The target was a MarR-family DNA-binding transcriptional regulator from the Rhizobium/Agrobacterium group: MITEACTPDLLDRSISGFMRYFQVHINPILHRAEFEGRAYSDYEIVVCMALNLNGTLRPMDLSRGLSLNKGSLTSVLRRLRELDLIARLDIPGDERSYRVALTARGKRFVRHLEEQRLRMFRQLFTDMTPEDIAATVRGFDLISAYLKRVEEKDARLVSQTRA

The starting binder was a nanobody of 118 residues: QVQLQESGGGLVQPGGSLRLSCAASGSTSSIRETGWYRQVPGKERELVATITRDGQAAFADSARGRFTISRGNAKNTVYLQMNNLKPEDTAVYYCWSHIRRFFASDTWGQGTQVTVSS

Folding the sequences together gives this model.
């Protein structure tokens, strides 16, 4: 039921409220997960999650997407390679760059984190009805599709001005 | 849903070549990247090569200089050309695709056996 005007202001309040609760109640627990006897840092977790979301990426793309400086990212990538959570992939004809990918162990790590998140979501949202879950999913689908269109429009403008 | 079907595996002598194919069907527009892993019994799957939707290939050290990866004319088939095969390349080769929707998911083929022996 809609009780006030359906404007971007309403959307902003809803998203901001959700983001705050997520940050306070869910994020801190997710970033303290252990896997096979080792605790992982926030940077190790977010890099692996980004690779899981996007597939293979160049370090430059990771740095930009995560707002990490080059030195911090280099350290994290080294540790993750030593832990066999990521692997380097060589790009033919491009000696200056490479792509990083999750290994099979890295995929198991991310799956472990996602399973922990799911258990927490079940506990947190135990009384949420299937109808409300479905409505929430539709809302996120709409937001995601809209933002993709905005990104595509912005990318075309950037490409045209740089060309 | 995306389904992957591998083909092209078999027995080959050291120094020989094989071409693996991975045909994708279903919701193939959601595929962002396709590649190959391989698995020796008792070990984890090992990444071999990938190709992005834009056609950028990348290779693990074990594949460098010997393997190439390409996309077919219809873009739903990916090929792994394996040259100068060694006994160490003996494994089950799995096609893998990265799919991005709300949250990332992977899909895997059934696997195709490659055996390199004299």

None of these nanobodies was made or assayed, so all structures and outcomes are computed rather than measured. Numbering runs sequentially along each chain and follows no antibody scheme.

The site comprised the target's helix end and loop at N52 to T56, the strand and loop residues R88 to P92 and R99 to L102, and the helix carrying K107 and R108. In the starting model, the binder's CDR3 lay against target N52 to G55, and E33 of CDR1 met target T56. CDR2 ran alongside target L89 to P92. The framework contributed too, with Y37 hydrogen-bonding to the backbone of target L102. Binder E44, R64 and D106 formed salt bridges with target R108, D90 and K107, respectively.

The first variant, E33V in CDR1, was predicted to bind better than the starting design. The glutamate had rested on target T56 and hydrogen-bonded to both its side chain and its backbone. Valine gave up those bonds and packed against target G55 and T56. Elsewhere, binder T50 settled onto target L89, binder A58 reached target R99, and binder H98 gained a hydrogen bond to the backbone of target N52. A compact nonpolar group may have suited this spot because burying a carboxylate can cost more than its hydrogen bonds repay. This variant became the parent sequence.

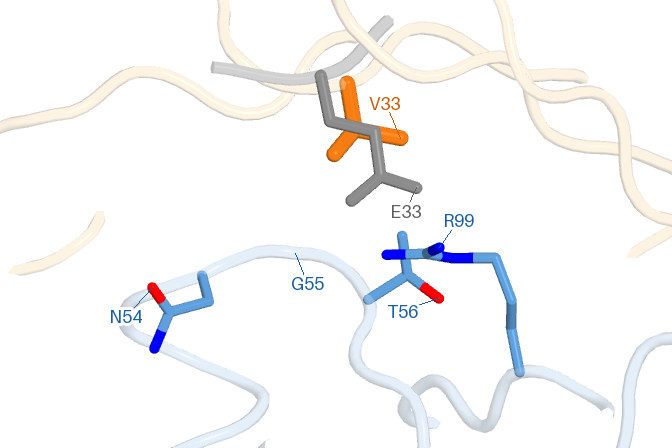
E33V is shown with the old side chain in gray, the new one in orange, and target N54, G55, T56 and R99 in blue. Throughout, dashed lines are the polar contacts of just the one model drawn; the text goes by what most predictions agree on, which may be fewer bonds.

Combining R32L in CDR1 with H98Y in CDR3 made predicted binding far worse. Binder R32 had only grazed target N54, whereas H98 had lain against target N54 and G55 and hydrogen-bonded to the backbone of N52, L53 and G55. The variant could not be placed reliably on the target. The larger tyrosine probably could not reproduce the histidine's bonding geometry, although the two substitutions were not tested separately.

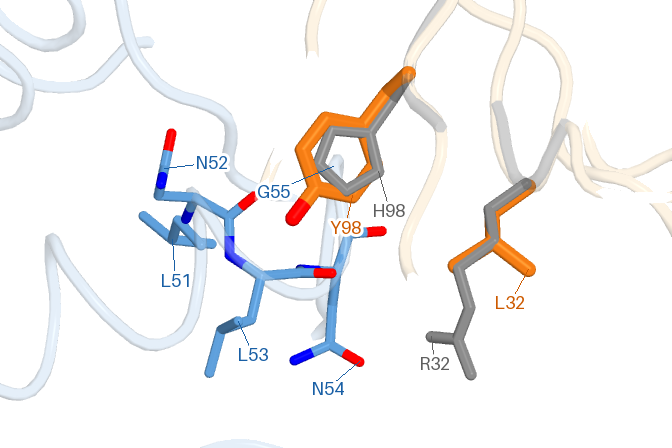
H98Y and R32L are laid onto the parent's pose beside target L51 to G55.

With A58G in CDR2, the nanobody was predicted to bind worse. The alanine methyl had packed against target L89 and R99, while glycine made only faint contact with L89 and D90. A new contact between binder A57 and target P92 did not compensate. Removing the methyl likely left a small gap, and glycine may also have loosened the backbone.

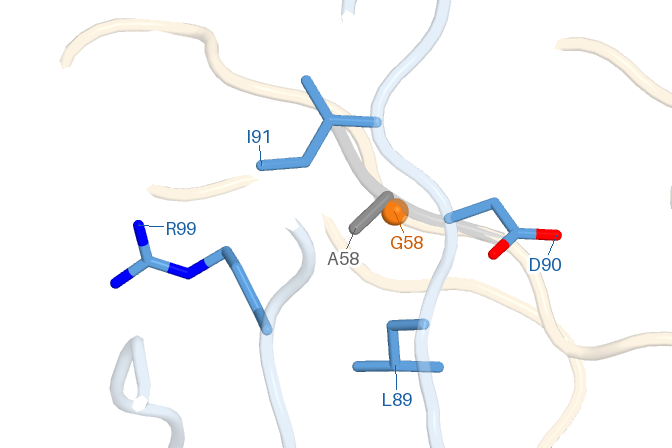
A58G is shown among target L89, D90, I91 and R99.

A variant carrying A57Y in CDR2 and F103Y in CDR3 was also predicted to bind worse. Tyrosine at 57 stayed at the fringe of target D90 to P92, as alanine had, and neither aromatic residue at 103 kept a stable contact. Binder Q56 shifted its packing from target I91 to R99. The added bulk gained little direct contact, but the contacts did not clearly explain the loss.

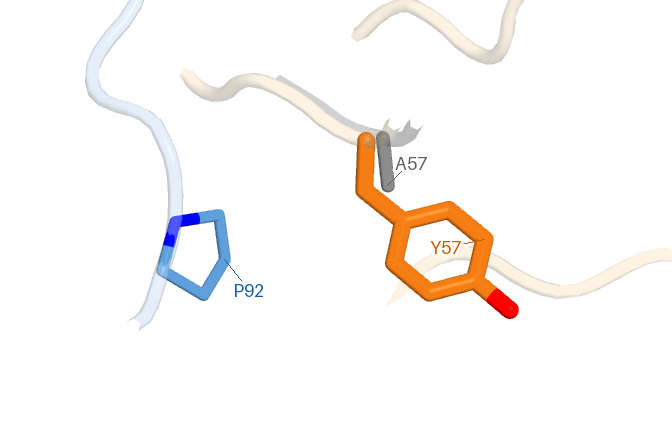
A57Y appears next to target P92.

A57F together with F102I in CDR3 gave a variant predicted to bind far worse. In the parent sequence, A57 had merely brushed target D90 to P92, and F102 had no lasting target contact. No dependable arrangement of the complex emerged, so the cause remained unclear. Both variants with an aromatic residue at 57 had lost ground, but each also altered CDR3.

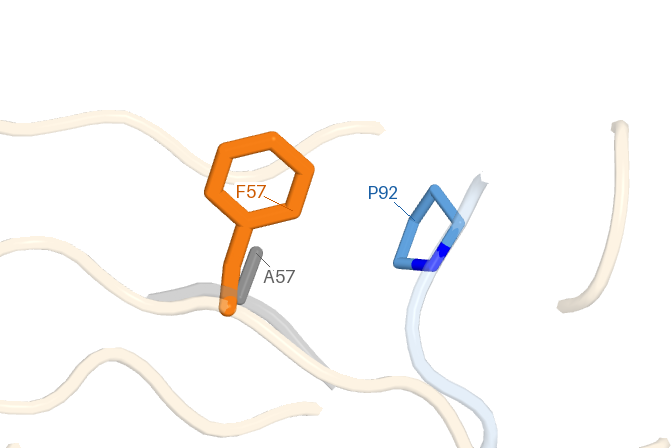
A57F is drawn with target P92.

Predicted binding was far worse for A58I paired with F102N. The parent's A58 had fitted against target L89 and R99, while its F102 made no steady contact, and the variant found no convincing pose. A branched side chain at 58 may have crowded the place where neighboring binder F59 hydrogen-bonded to the backbone of target D90. An effect of F102N could not be excluded.

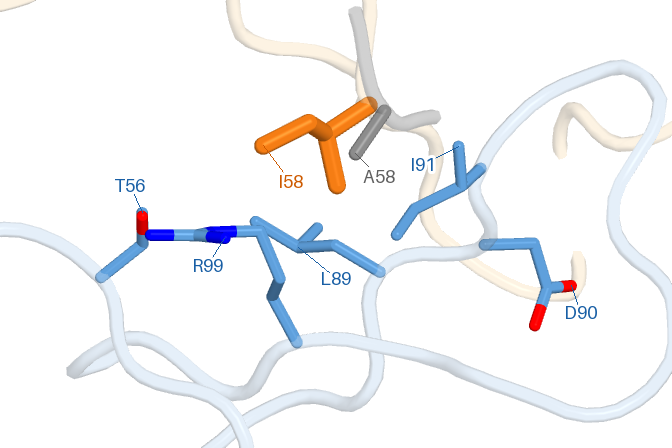
A58I is shown with target T56, L89, D90, I91 and R99.

The triple substitution A58L, H98I and F103L was likewise predicted to bind far worse. Its position on the target was too uncertain for new contacts to be read. Leucine added bulk where alanine had met target L89 and R99, and isoleucine lacked the polar ring atoms with which histidine could bond to the target backbone. Either change could have done the harm, and F103L was not assessed alone.

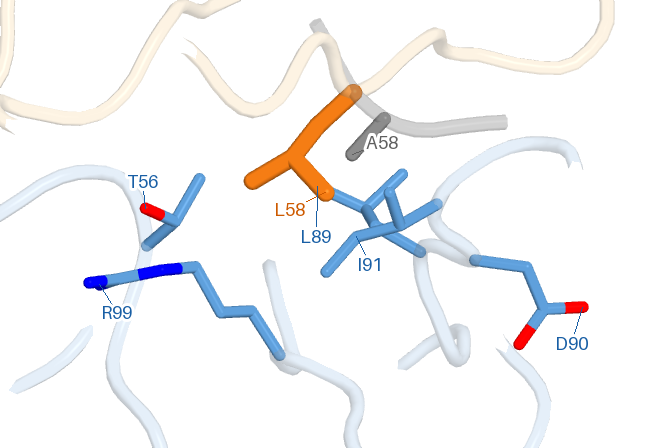
A58L is seen near target T56, L89, D90, I91 and R99.

F103G and D106E, both in CDR3, produced a variant predicted to bind better. Glutamate at 106 kept the salt bridge to target K107 and also packed against that lysine. Glycine at 103 lightly touched target L53, replacing a phenylalanine that had no stable partner on the target. The gain came even though binder H98 lost its hydrogen bonds to the backbone of target N52 and G55. Closer contact with the lysine or a less hindered loop could have accounted for it. Both substitutions entered the parent sequence alongside E33V.

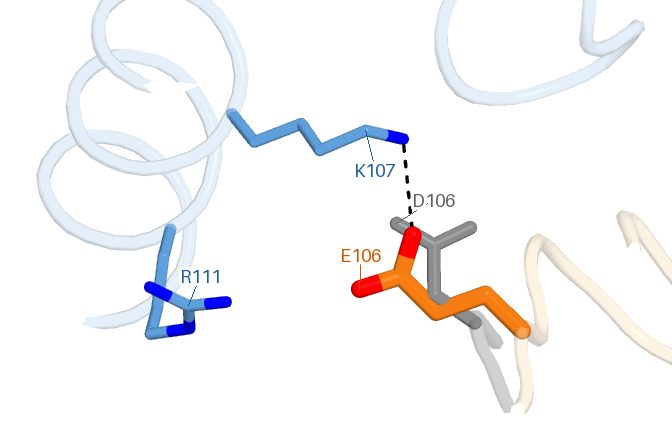
D106E is shown beside target K107 and R111.

Against this parent sequence, V33Q with E106Y was predicted to bind far worse. Valine had packed on target T56, and glutamate had paired with target K107. The variant yielded no trustworthy complex. Tyrosine could not supply the negative charge for that salt bridge, and glutamine returned a longer polar group to position 33, so both were plausible causes.

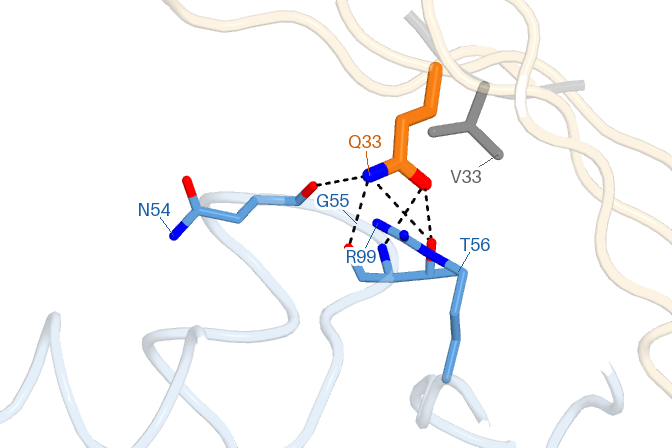
V33Q is drawn with target N54, G55, T56 and R99.

Q56E in CDR2 left predicted binding about the same. Glutamine had hydrogen-bonded to target R99, whereas glutamate formed salt bridges with target R58 and R99, and both packed against target I91. The charge pairs perhaps only repaid the cost of drawing charged groups out of water. The parent sequence kept Q56.

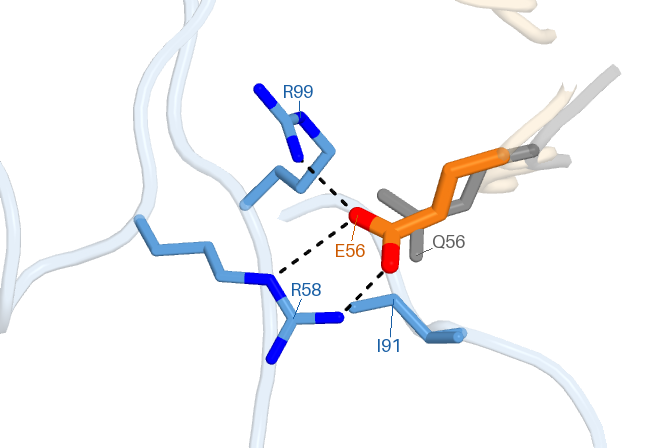
Q56E appears with target R58, I91 and R99.

When V33Q was combined with H98M, the nanobody was predicted to bind far worse. Glutamine packed on target G55 and T56 and hydrogen-bonded to the side chain and backbone of T56, much as the original glutamate had. Binder T50 also gained contact with that threonine. Methionine still lay against target N54 and G55, but lost the histidine's packing on L53 and its hydrogen bond to that residue's backbone. The new bonds at 33 did not rescue the variant, which may have suffered from a polar residue there, from losing the histidine, or from both.

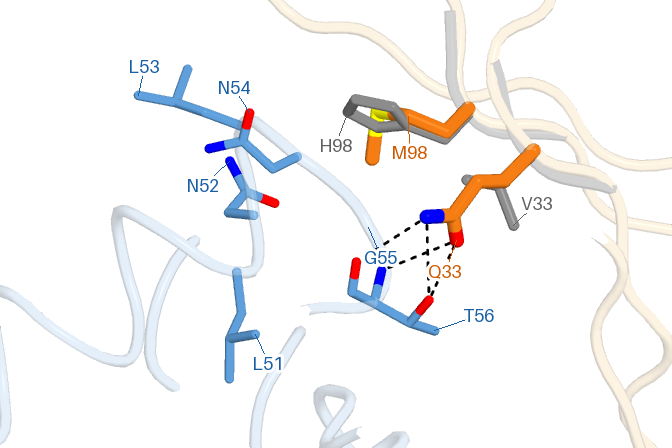
H98M and V33Q are shown near target L51 to T56, with the old binder laid onto the new pose.

The CDR2 substitution T52E was predicted to bind about as well as the parent sequence. Threonine had only skimmed target T56 and R99. Glutamate hydrogen-bonded to the former and made both packing contact and a salt bridge with the latter. Meanwhile, binder A58 lost its contact with target R99, and binder W96 lost its contact with target K107. The gains and losses may have cancelled, and T52E was not retained.

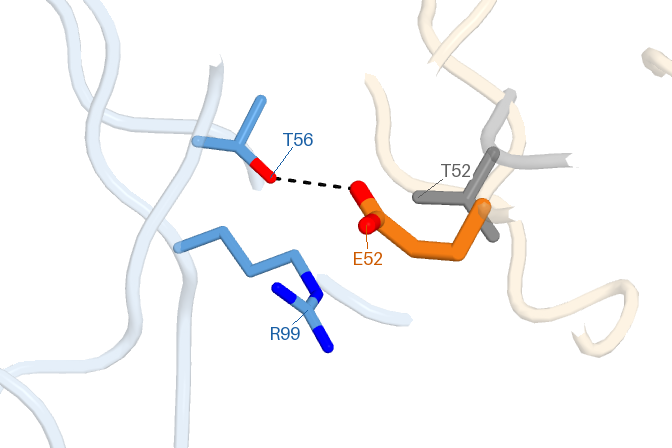
T52E is shown next to target T56 and R99.

A104G in the binder's CDR3 made no appreciable difference to predicted binding. Alanine had rested on target N52, while glycine scarcely reached N52 and L53. Binder G103 gained a backbone hydrogen bond to target N52, possibly offsetting the missing methyl. The parent sequence stayed as it was.

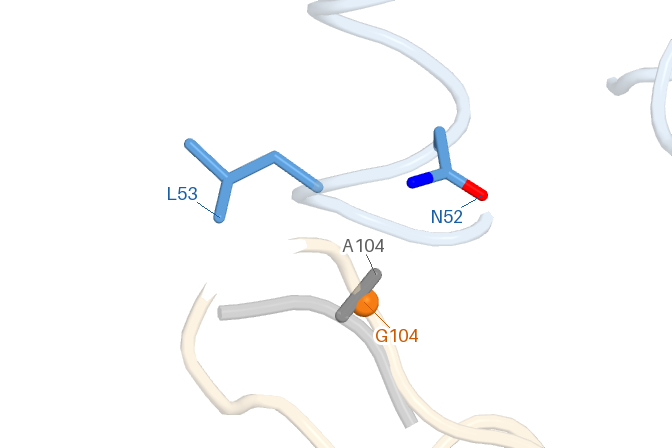
Binder A104G is drawn beside target N52 and L53.

Predicted binding was essentially unchanged by R100L with G103A. Binder R100 had no steady target contact in this parent sequence, and leucine only brushed target L53. Alanine at 103 lost the glycine's faint contact with the same residue. Both positions appeared peripheral, and neither substitution was carried forward.

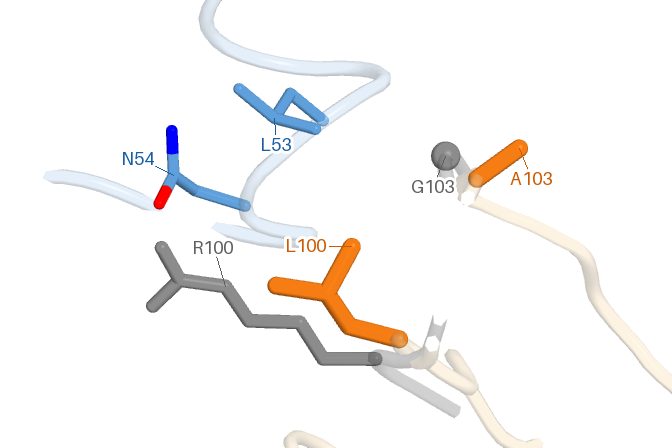
R100L and G103A appear with target L53 and N54.

The variant with F59V in CDR2 and A104H in CDR3 also came out about level in predicted binding. Valine lost the phenylalanine's packing on target P92 but preserved the backbone-to-backbone hydrogen bond with target D90. Histidine at 104 made only marginal contact with target N52 and L53, where alanine had packed on N52. This suggested that the backbone mattered more than the ring at position 59. Neither substitution was kept.

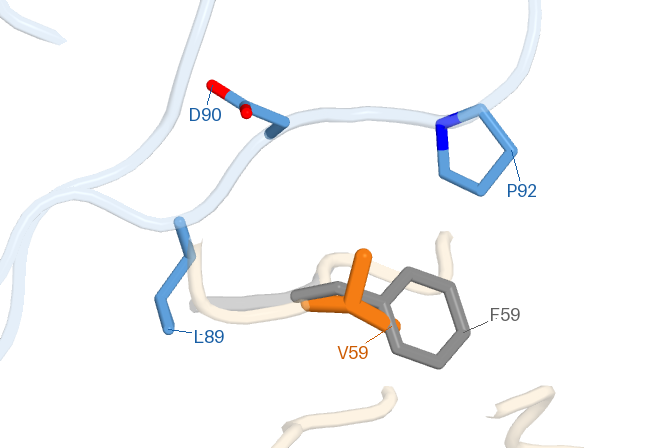
F59V is shown alongside target L89, D90 and P92.

T50I in CDR2, with F102G and the reversion E106D in CDR3, was predicted to bind better. Threonine had packed on target L89, and isoleucine spanned both L89 and T56. Binder position 102 still had no stable target contact, and aspartate at 106 retained both the salt bridge and the packing with target K107. Binder H98 regained its hydrogen bond to the backbone of target G55, and binder R100 came to rest on target L53, while binder W108 lost contact with target K107. Fuller nonpolar packing at 50 was a plausible explanation, although no variant isolated it. All three substitutions were carried into the parent sequence.

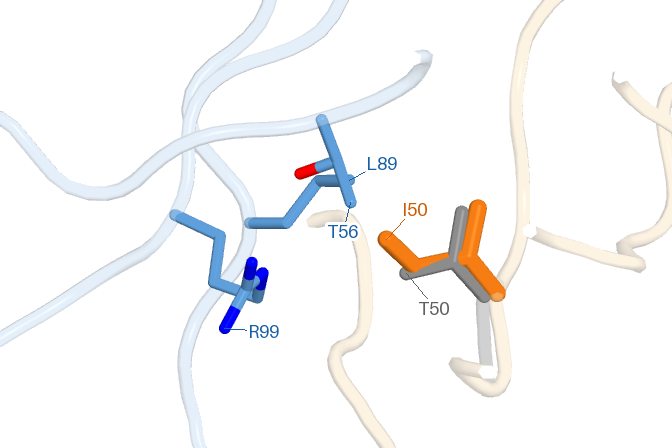
T50I is drawn with target T56, L89 and R99.

I50D was predicted to bind worse than that parent sequence. Aspartate exchanged the packing on target T56 and L89 for a salt bridge with target R99, and binder Q56 gained a backbone hydrogen bond to the same arginine. However, binder V33 lost contact with target G55, as did binder A58 with target R99. A charged group seemed a poor substitute for nonpolar bulk here, even with a partner available, and I50 was retained.

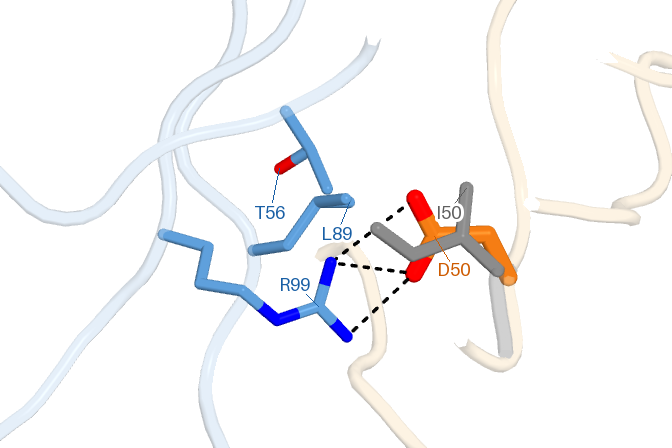
I50D is seen among target T56, L89 and R99.

The best design overall carried E33V, T50I, F102G and F103G, with position 106 back at its original aspartate. It was predicted to bind far better than the starting nanobody, although its modelled interface was only moderately certain.

Its sequence was: QVQLQESGGGLVQPGGSLRLSCAASGSTSSIRVTGWYRQVPGKERELVAIITRDGQAAFADSARGRFTISRGNAKNTVYLQMNNLKPEDTAVYYCWSHIRRGGASDTWGQGTQVTVSS

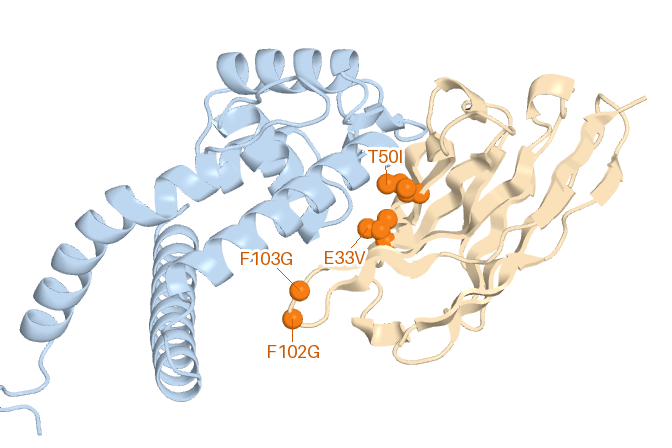
The whole final complex is shown with the target in pale blue, the binder in pale orange, and the side chains that differ from the start as orange spheres.

Taken together, the predictions favored compact nonpolar side chains facing target G55, T56 and L89: valine at binder position 33, isoleucine at 50 and alanine at 58. They also favored keeping binder H98 against the backbone of target N52 to G55, and either acidic residue at 106 opposite target K107, although the histidine and the acid were only ever removed alongside other substitutions. The best design retained the hydrogen bond between the backbones of binder F59 and target D90. It also kept the framework contacts from Y37, E44, L47 and R64 to target L102, R108, L89 and D90, respectively, which were never varied. Glycines at binder 102 and 103 accompanied predicted gains, while positions 52, 56, 59, 100 and 104 tolerated the substitutions tried.

The predictions disfavored longer polar residues at binder position 33, aspartate at 50 and glycine at 58. On the evidence of combined substitutions, they also argued against larger aliphatic residues at 58 and aromatic ones at 57. Extra salt bridges to target R99 brought no predicted gain from position 50, 52 or 56, so the models favored close nonpolar fit in that region over added charge.